# Designing an antibody Fv against a Pectobacterium antitoxin

The target is an MbcA/ParS/Xre antitoxin family protein from Pectobacterium.

Target sequence: MLSQVGNAAYAIEQAVALCEGDVSLAERWLSEPNRALEWKTPAEMLSSQSGIDEVLRLIKQLQHGVYR

Starting Fv, numbered sequentially along each chain: VH: QITLKESGPTLVKPTQTLTLTCTVSGFSLTSFDIHWIRQPPGKALEWLGVIGYDGDKDYNAAFMSRLTITKDNSKNQVVLTMNNMDPVDTATYYCARLNRATQTFAYWGQGTLVTVSS VL: DIQMTQSPSSLSASVGDRVTITCKASQDIEIFLAWYQQKPGKAPKLLIYDAKNRLTGVPDRFSGSGYGTDFTFTISSLQPEDIATYFCQQYEYSEYTFGQGTKLEIK

Backbone model:
Amino acid sequence: MLSQVGNAAYAIEQAVALCEGDVSLAERWLSEPNRALEWKTPAEMLSSQSGIDEVLRLIKQLQHGVYR
Amino acid sequence: QITLKESGPTLVKPTQTLTLTCTVSGFSLTSFDIHWIRQPPGKALEWLGVIGYDGDKDYNAAFMSRLTITKDNSKNQVVLTMNNMDPVDTATYYCARLNRATQTFAYWGQGTLVTVSS
Amino acid sequence: DIQMTQSPSSLSASVGDRVTITCKASQDIEIFLAWYQQKPGKAPKLLIYDAKNRLTGVPDRFSGSGYGTDFTFTISSLQPEDIATYFCQQYEYSEYTFGQGTKLEIK
């Protein structure tokens, strides 16, 4: 089974991809409270596998630039 | 490099149908929604509607009776059709795409001014 | 739909001045407010999202704040290239609405 550190690294990589390669935006996105995460930051979610899975799910939901 | 560009006629007579094309580059229409937004001279921007990556559509209630948005994914083109044009519809028309992380309009076409006049 | 009301509608200031523009939403939009700059004949340019977050490459002199219904946009030291119309946009509700804009001029 992949380590929690490896899974967190993958989530960070996916956040950069979500931001279309804008690393500064990805760092901001990871550090800001997000309503879809009950106002937790994506970064703080990455300390557990369930948090990593929630962040990856959120990234998948956002990746099409869909309207609300 | 992400680009959007509006094209179409710049002068339309009242009652005629406006057709505008947004040509996109640097991303796929199968992956992103495209929005249409207009700005009457000296006035606020007005959101007109959206066509989703999946082809689903949503229109501003004020325009939905005369507005149609379609697309051709293989041609990278999104088409706005607005029936029964009136002089009050004179505006600059933009197509735009969201930044998917921020959900805000980070990418805009240059806009095309459409004048509705006899 | 949600009305976005900006104040003032126009503003004249000197280079180096601190400029403040306000935006009021008719309903609670939490943080989901963006600020745009629009120069004559150009498409809008996004500056700030989620009330306070500058987009990459936006100068530090631009800032935003607010929560709920009352929002503020500030230019800490006005530069000549900042001549533009500035406007807010809410994106809490799906029929996006925009403020009428504040036309900023240098005197």

Every structure and every verdict on binding here comes from a prediction, not a measurement.

## 1. VH Ala106 to Pro

What happens when VH Ala106, in CDR-H3, becomes Pro?

The mutant comes out far behind in the prediction, and the starting Fv remains the working design. Ala106 has no consistent contact with the target, and the mutant cannot be placed reliably, so contacts offer no explanation. Proline restricts the backbone and may distort the loop.

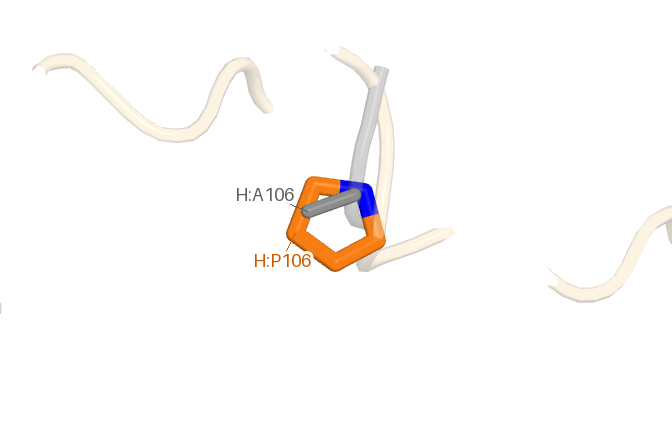
VH Ala106 (gray) to Pro (orange), with no target residue (blue elsewhere) near enough to draw. The close-ups each come from a single predicted structure, whose polar contacts are dashed; only those that persist from model to model count as bonds in the text.

## 2. VL Asn53 to Lys

How does Lys fare in place of VL Asn53, in CDR-L2?

Predicted binding is weaker, so Asn stays. Asn53 lies against target Arg28 and hydrogen-bonds to it. Lys instead forms a salt bridge with target Glu32, which loses its bridge to VL Lys52. Packing against target Trp39 is also lost, despite some new VH contacts. A positive charge may sit poorly between target Arg28 and VL Lys52.

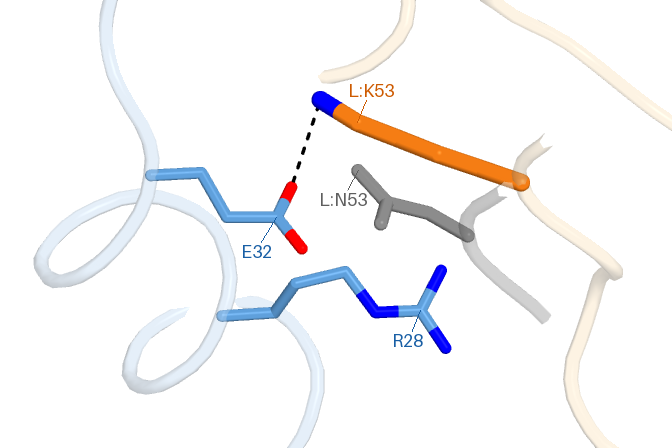
VL Asn53 to Lys, with target Arg28 and Glu32.

## 3. VH Asp33 to Asn

What follows from changing VH Asp33, in CDR-H1, to Asn?

Predicted affinity is higher, and this mutant becomes the working design. Asp33 grazes the target from His64 to Tyr67, while Asn grazes just His64 and Gly65. Elsewhere, VL Tyr49 leaves target Leu25, and VL Asn53 loses its hydrogen bond to target Arg28. These contacts do not explain the gain, but a neutral amide may be easier to shield from water than a carboxylate.

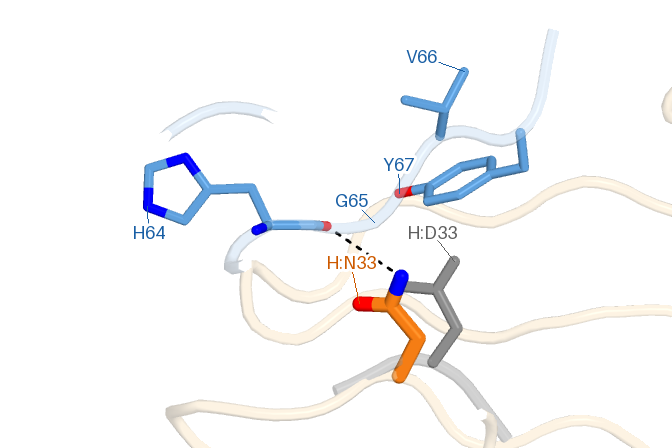
VH Asp33 to Asn, with target His64, Gly65, Val66 and Tyr67.

## 4. VH Arg97 to Ala

What is the effect of replacing VH Arg97, in CDR-H3, with Ala?

The predicted effect is strongly negative, and Arg is retained. Arg97 forms a salt bridge with Glu20 in a target loop, whereas Ala makes no lasting contact. VH Ile2 now meets Glu20, and VH Arg100 bridges to it while giving up the backbone of target Ala17. That substitute pairing apparently cannot replace the original.

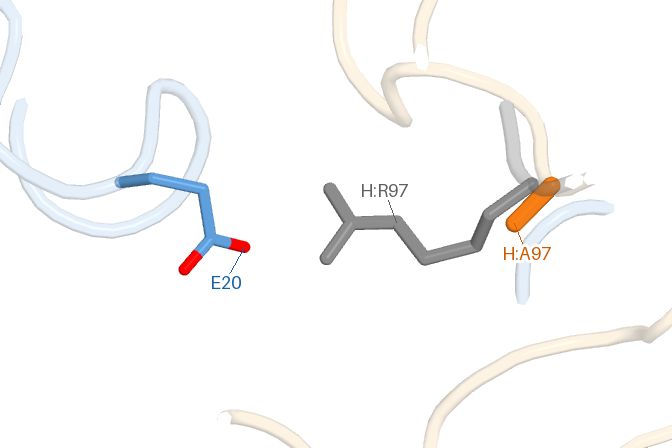
VH Arg97 to Ala, with target Glu20.

## 5. VH Gly52 to Arg

How does the design respond when VH Gly52, in CDR-H2, becomes Arg?

Predicted binding is about the same, and the mutation is not carried forward. Gly has no regular partner, and Arg only brushes target His64 and Val66. VH Gln103 and VL Tyr91 gain contacts with target Arg68, with no evident net benefit.

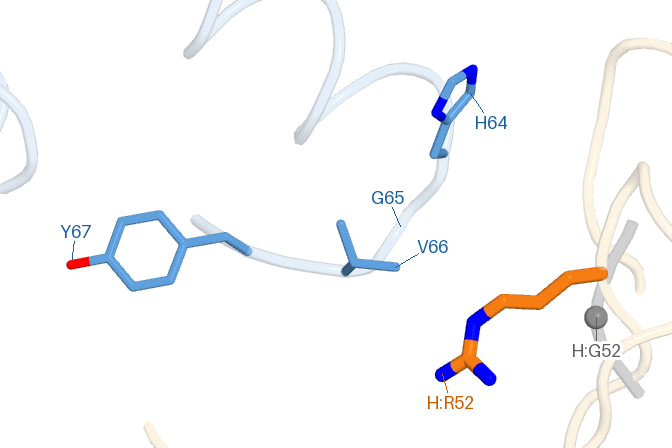
VH Gly52 to Arg, with target His64, Gly65, Val66 and Tyr67.

## 6. VH Phe32 to Arg

What does Arg do in place of VH Phe32, in CDR-H1?

It is predicted to be very harmful, so Phe stays. The ring rests against target Glu20, and Arg replaces that contact with a salt bridge. VL contacts with target Leu25 and Arg28 also return, so the contacts alone do not account for the drop. Perhaps the ring supports the surrounding loops, or another positive charge crowds VH Arg97, which already pairs with Glu20.

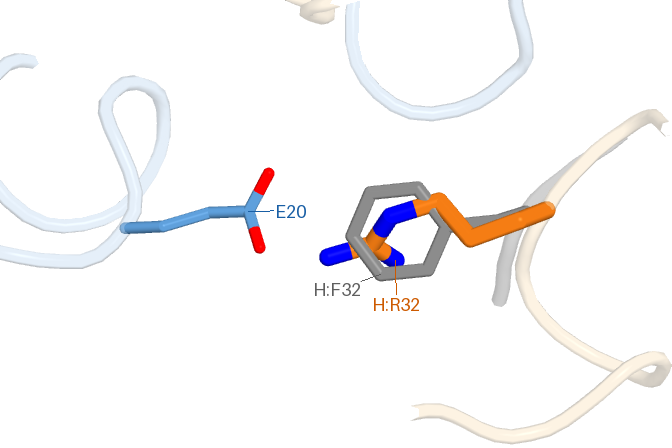
VH Phe32 to Arg, with target Glu20.

## 7. VH Arg100 to Gln

What results when VH Arg100, in CDR-H3, becomes Gln?

This mutant comes out ahead in the prediction, and Gln100 joins Asn33 in the working design. Arg lies against target Gln63 and hydrogen-bonds to the backbone of target Ala17. Gln keeps the packing and bonds to the backbone of Gln63 itself. Meanwhile VH Ala101 reaches target Cys19, VH Tyr107 hydrogen-bonds to target Glu20, and VL Tyr49 regains target Leu25. The shorter, neutral side chain may let the loop settle closer to the target's helices.

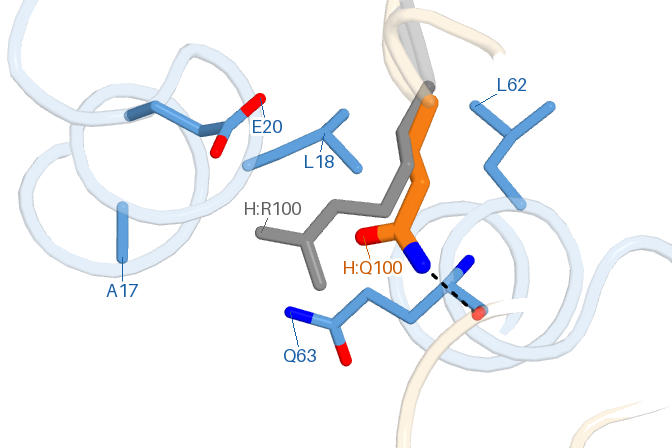
VH Arg100 to Gln, with target Ala17, Leu18, Glu20, Leu62 and Gln63.

## 8. VL Glu95 to Gln

How does changing VL Glu95, in CDR-L3, to Gln turn out?

The predicted effect is neutral, and the working design keeps Glu. Neither side chain engages the target consistently, which may be why the charge matters little here.

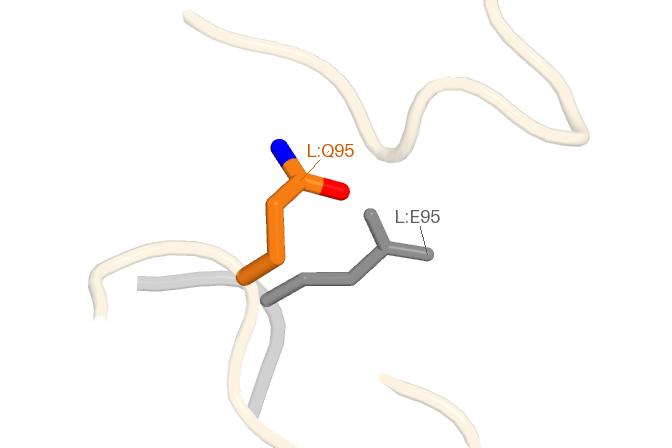
VL Glu95 to Gln, with no target residue near enough to draw.

## 9. VH Val50 to Leu

What happens with Leu in place of VH Val50, in CDR-H2?

Predicted affinity hardly moves, so Val remains. Val sits against Tyr67 near the target's C terminus, and Leu, although longer, does not hold that contact. This particular packing seems to contribute little.

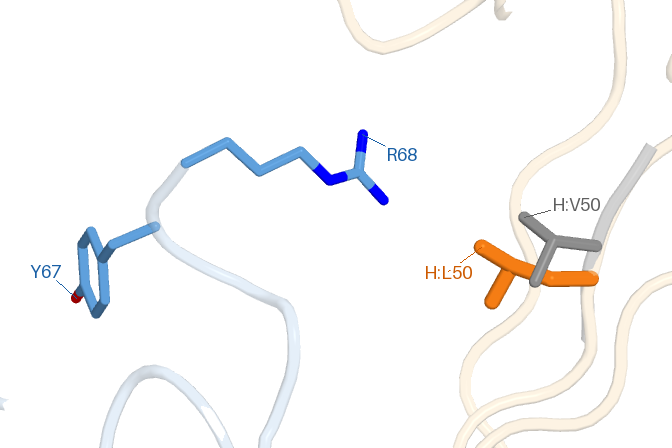
VH Val50 to Leu, with target Tyr67 and Arg68.

## 10. VH Ser31 to Thr

What comes of changing VH Ser31, in CDR-H1, to Thr?

The mutant finishes about level in the prediction and is set aside. Both residues only skim target Gln63, so the added methyl group presumably finds little surface to cover.

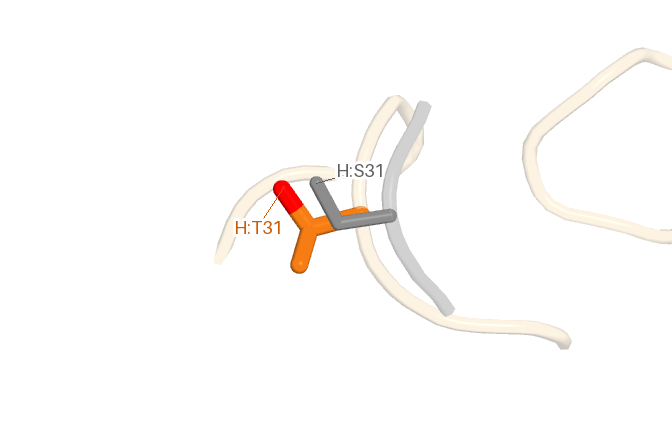
VH Ser31 to Thr, with no target residue near enough to draw.

## 11. VH Ala101 to Tyr

How does the design fare when VH Ala101, in CDR-H3, becomes Tyr?

Predicted binding is much weaker, and Ala is kept. Its methyl group nestles against Leu18 and Cys19 on a target helix. The Tyr mutant yields no trustworthy arrangement of the complex, so its contacts are unknown. A plausible reading is that the ring is too large for the space.

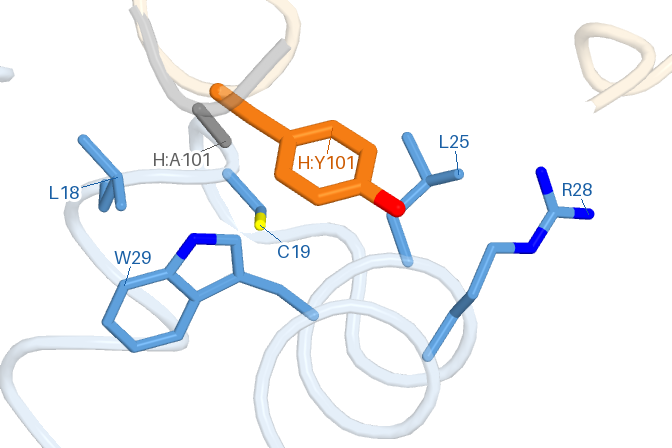
VH Ala101 to Tyr, with target Leu18, Cys19, Leu25, Arg28 and Trp29.

## 12. VL Leu55 to Phe

What is the effect of exchanging VL Leu55, in CDR-L2, for Phe?

The mutation is predicted to be helpful and enters the working design. Leu has no persistent target contact, while Phe just reaches Leu25 on a target helix. VH Ala101 loses target Cys19, however, and VH Tyr107 loses its hydrogen bond to target Glu20. So light a touch hardly explains the gain, though the ring might improve packing within the Fv beside this hydrophobic spot.

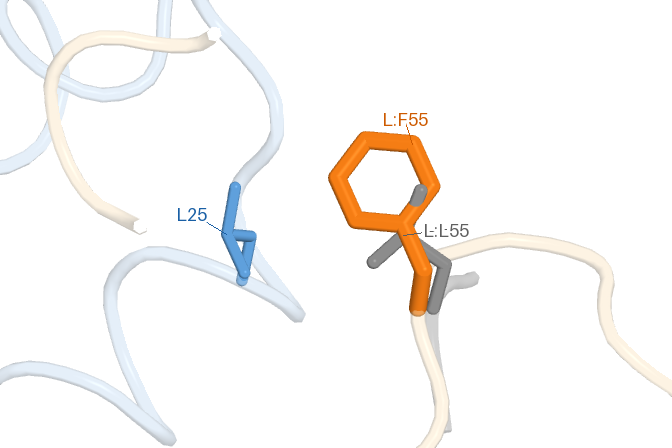
VL Leu55 to Phe, with target Leu25.

## 13. VL Lys52 to Asn

What follows when VL Lys52, in CDR-L2, becomes Asn?

The change is predicted to be harmless but brings no gain, so Lys stays. Lys forms a salt bridge with target Glu32, and Asn finds no stable partner. The bridge appears dispensable, as ion pairs often are when water competes for them.

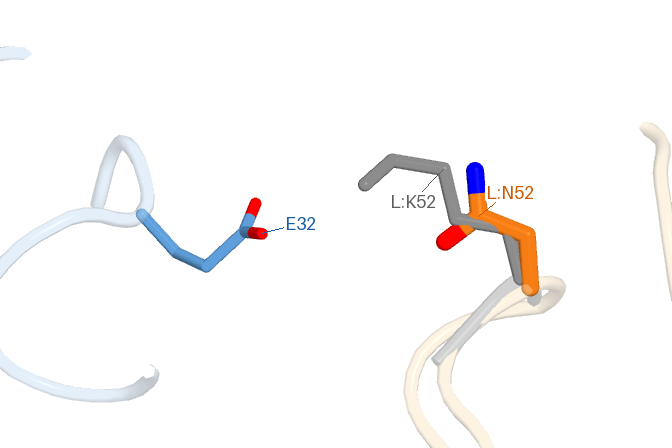
VL Lys52 to Asn, with target Glu32.

## 14. VL Glu30 to Trp

How does Trp compare with VL Glu30, in CDR-L1?

Predicted affinity is essentially unchanged, and Glu remains. Glu lies along target Arg35 and pairs with its charge. Trp leans on target Trp39 instead, and VH Asp56 gains a salt bridge to target Arg68. The gains may roughly offset the loss.

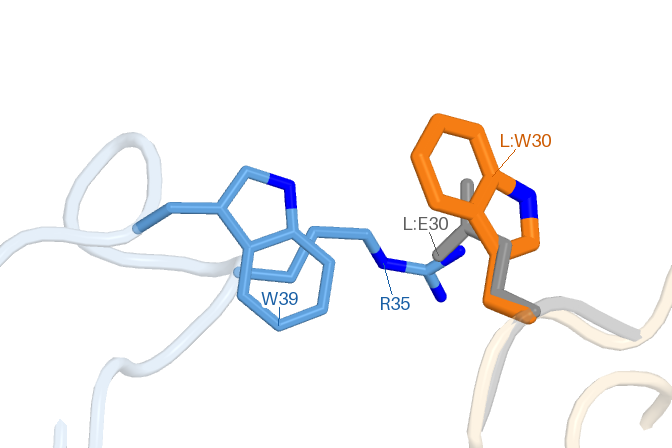
VL Glu30 to Trp, with target Arg35 and Trp39.

## 15. VL Phe32 to Tyr

What happens when VL Phe32, in CDR-L1, becomes Tyr?

The prediction shows no real difference, and the working design keeps Phe. Both rings rest against target Arg35, and Tyr adds a hydrogen bond to it. That bond may merely repay the cost of taking the hydroxyl away from water.

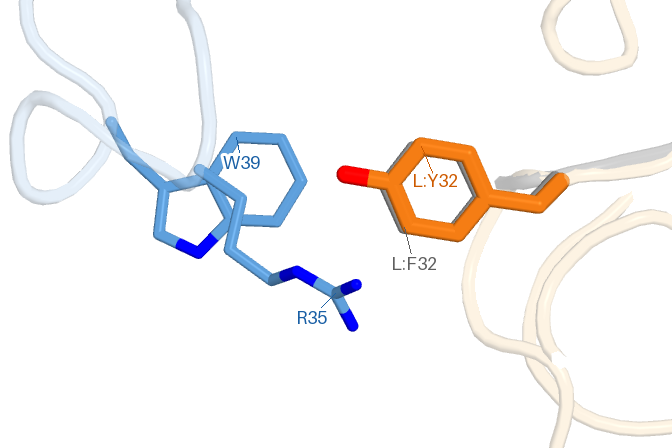
VL Phe32 to Tyr, with target Arg35 and Trp39.

## The final design and what the target favors

The best design overall carries VH Asp33 to Asn, VH Arg100 to Gln and VL Leu55 to Phe. It comes out far ahead of the start in the prediction, with a confidently modelled interface.

Final sequence: VH: QITLKESGPTLVKPTQTLTLTCTVSGFSLTSFNIHWIRQPPGKALEWLGVIGYDGDKDYNAAFMSRLTITKDNSKNQVVLTMNNMDPVDTATYYCARLNQATQTFAYWGQGTLVTVSS VL: DIQMTQSPSSLSASVGDRVTITCKASQDIEIFLAWYQQKPGKAPKLLIYDAKNRFTGVPDRFSGSGYGTDFTFTISSLQPEDIATYFCQQYEYSEYTFGQGTKLEIK

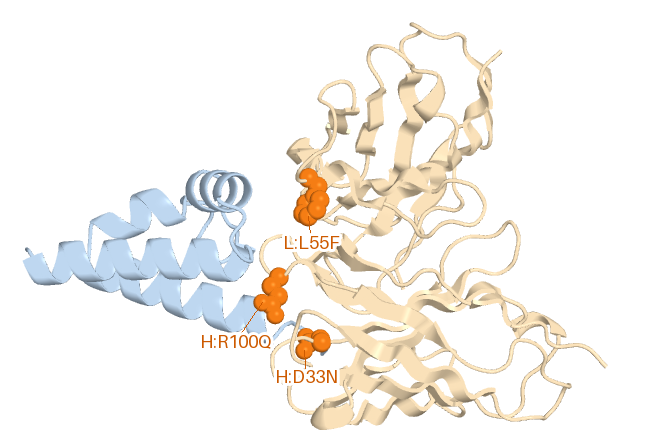
The final complex, with the target pale blue, the binder pale orange and the side chains that differ from the start as orange spheres.

The predictions favor a closely fitted CDR-H3. VH Arg97 supplies the positive charge for target Glu20, with aromatic VH Phe32 alongside. Small VH Ala101 fits against target Leu18, while VH Thr102 and Gln103, both untested, meet target Leu25 and Leu62. Neutral amides are preferred to the original charges at VH 33 and 100, where they hydrogen-bond in the final model to the backbone of target His64 and Gln63, respectively.

In VL, the predictions favor Phe55 near target Leu25 and neutral Asn53 against target Arg28. The contacts with target Glu32 and Arg35 are more forgiving, since a single salt bridge can be lost there at little predicted cost.

The changes to avoid are Pro at VH 106, a bulky ring at VH 101, removal of VH Arg97, and new positive charges at VH 32 or VL 53, which lower predicted affinity even though each forms a salt bridge.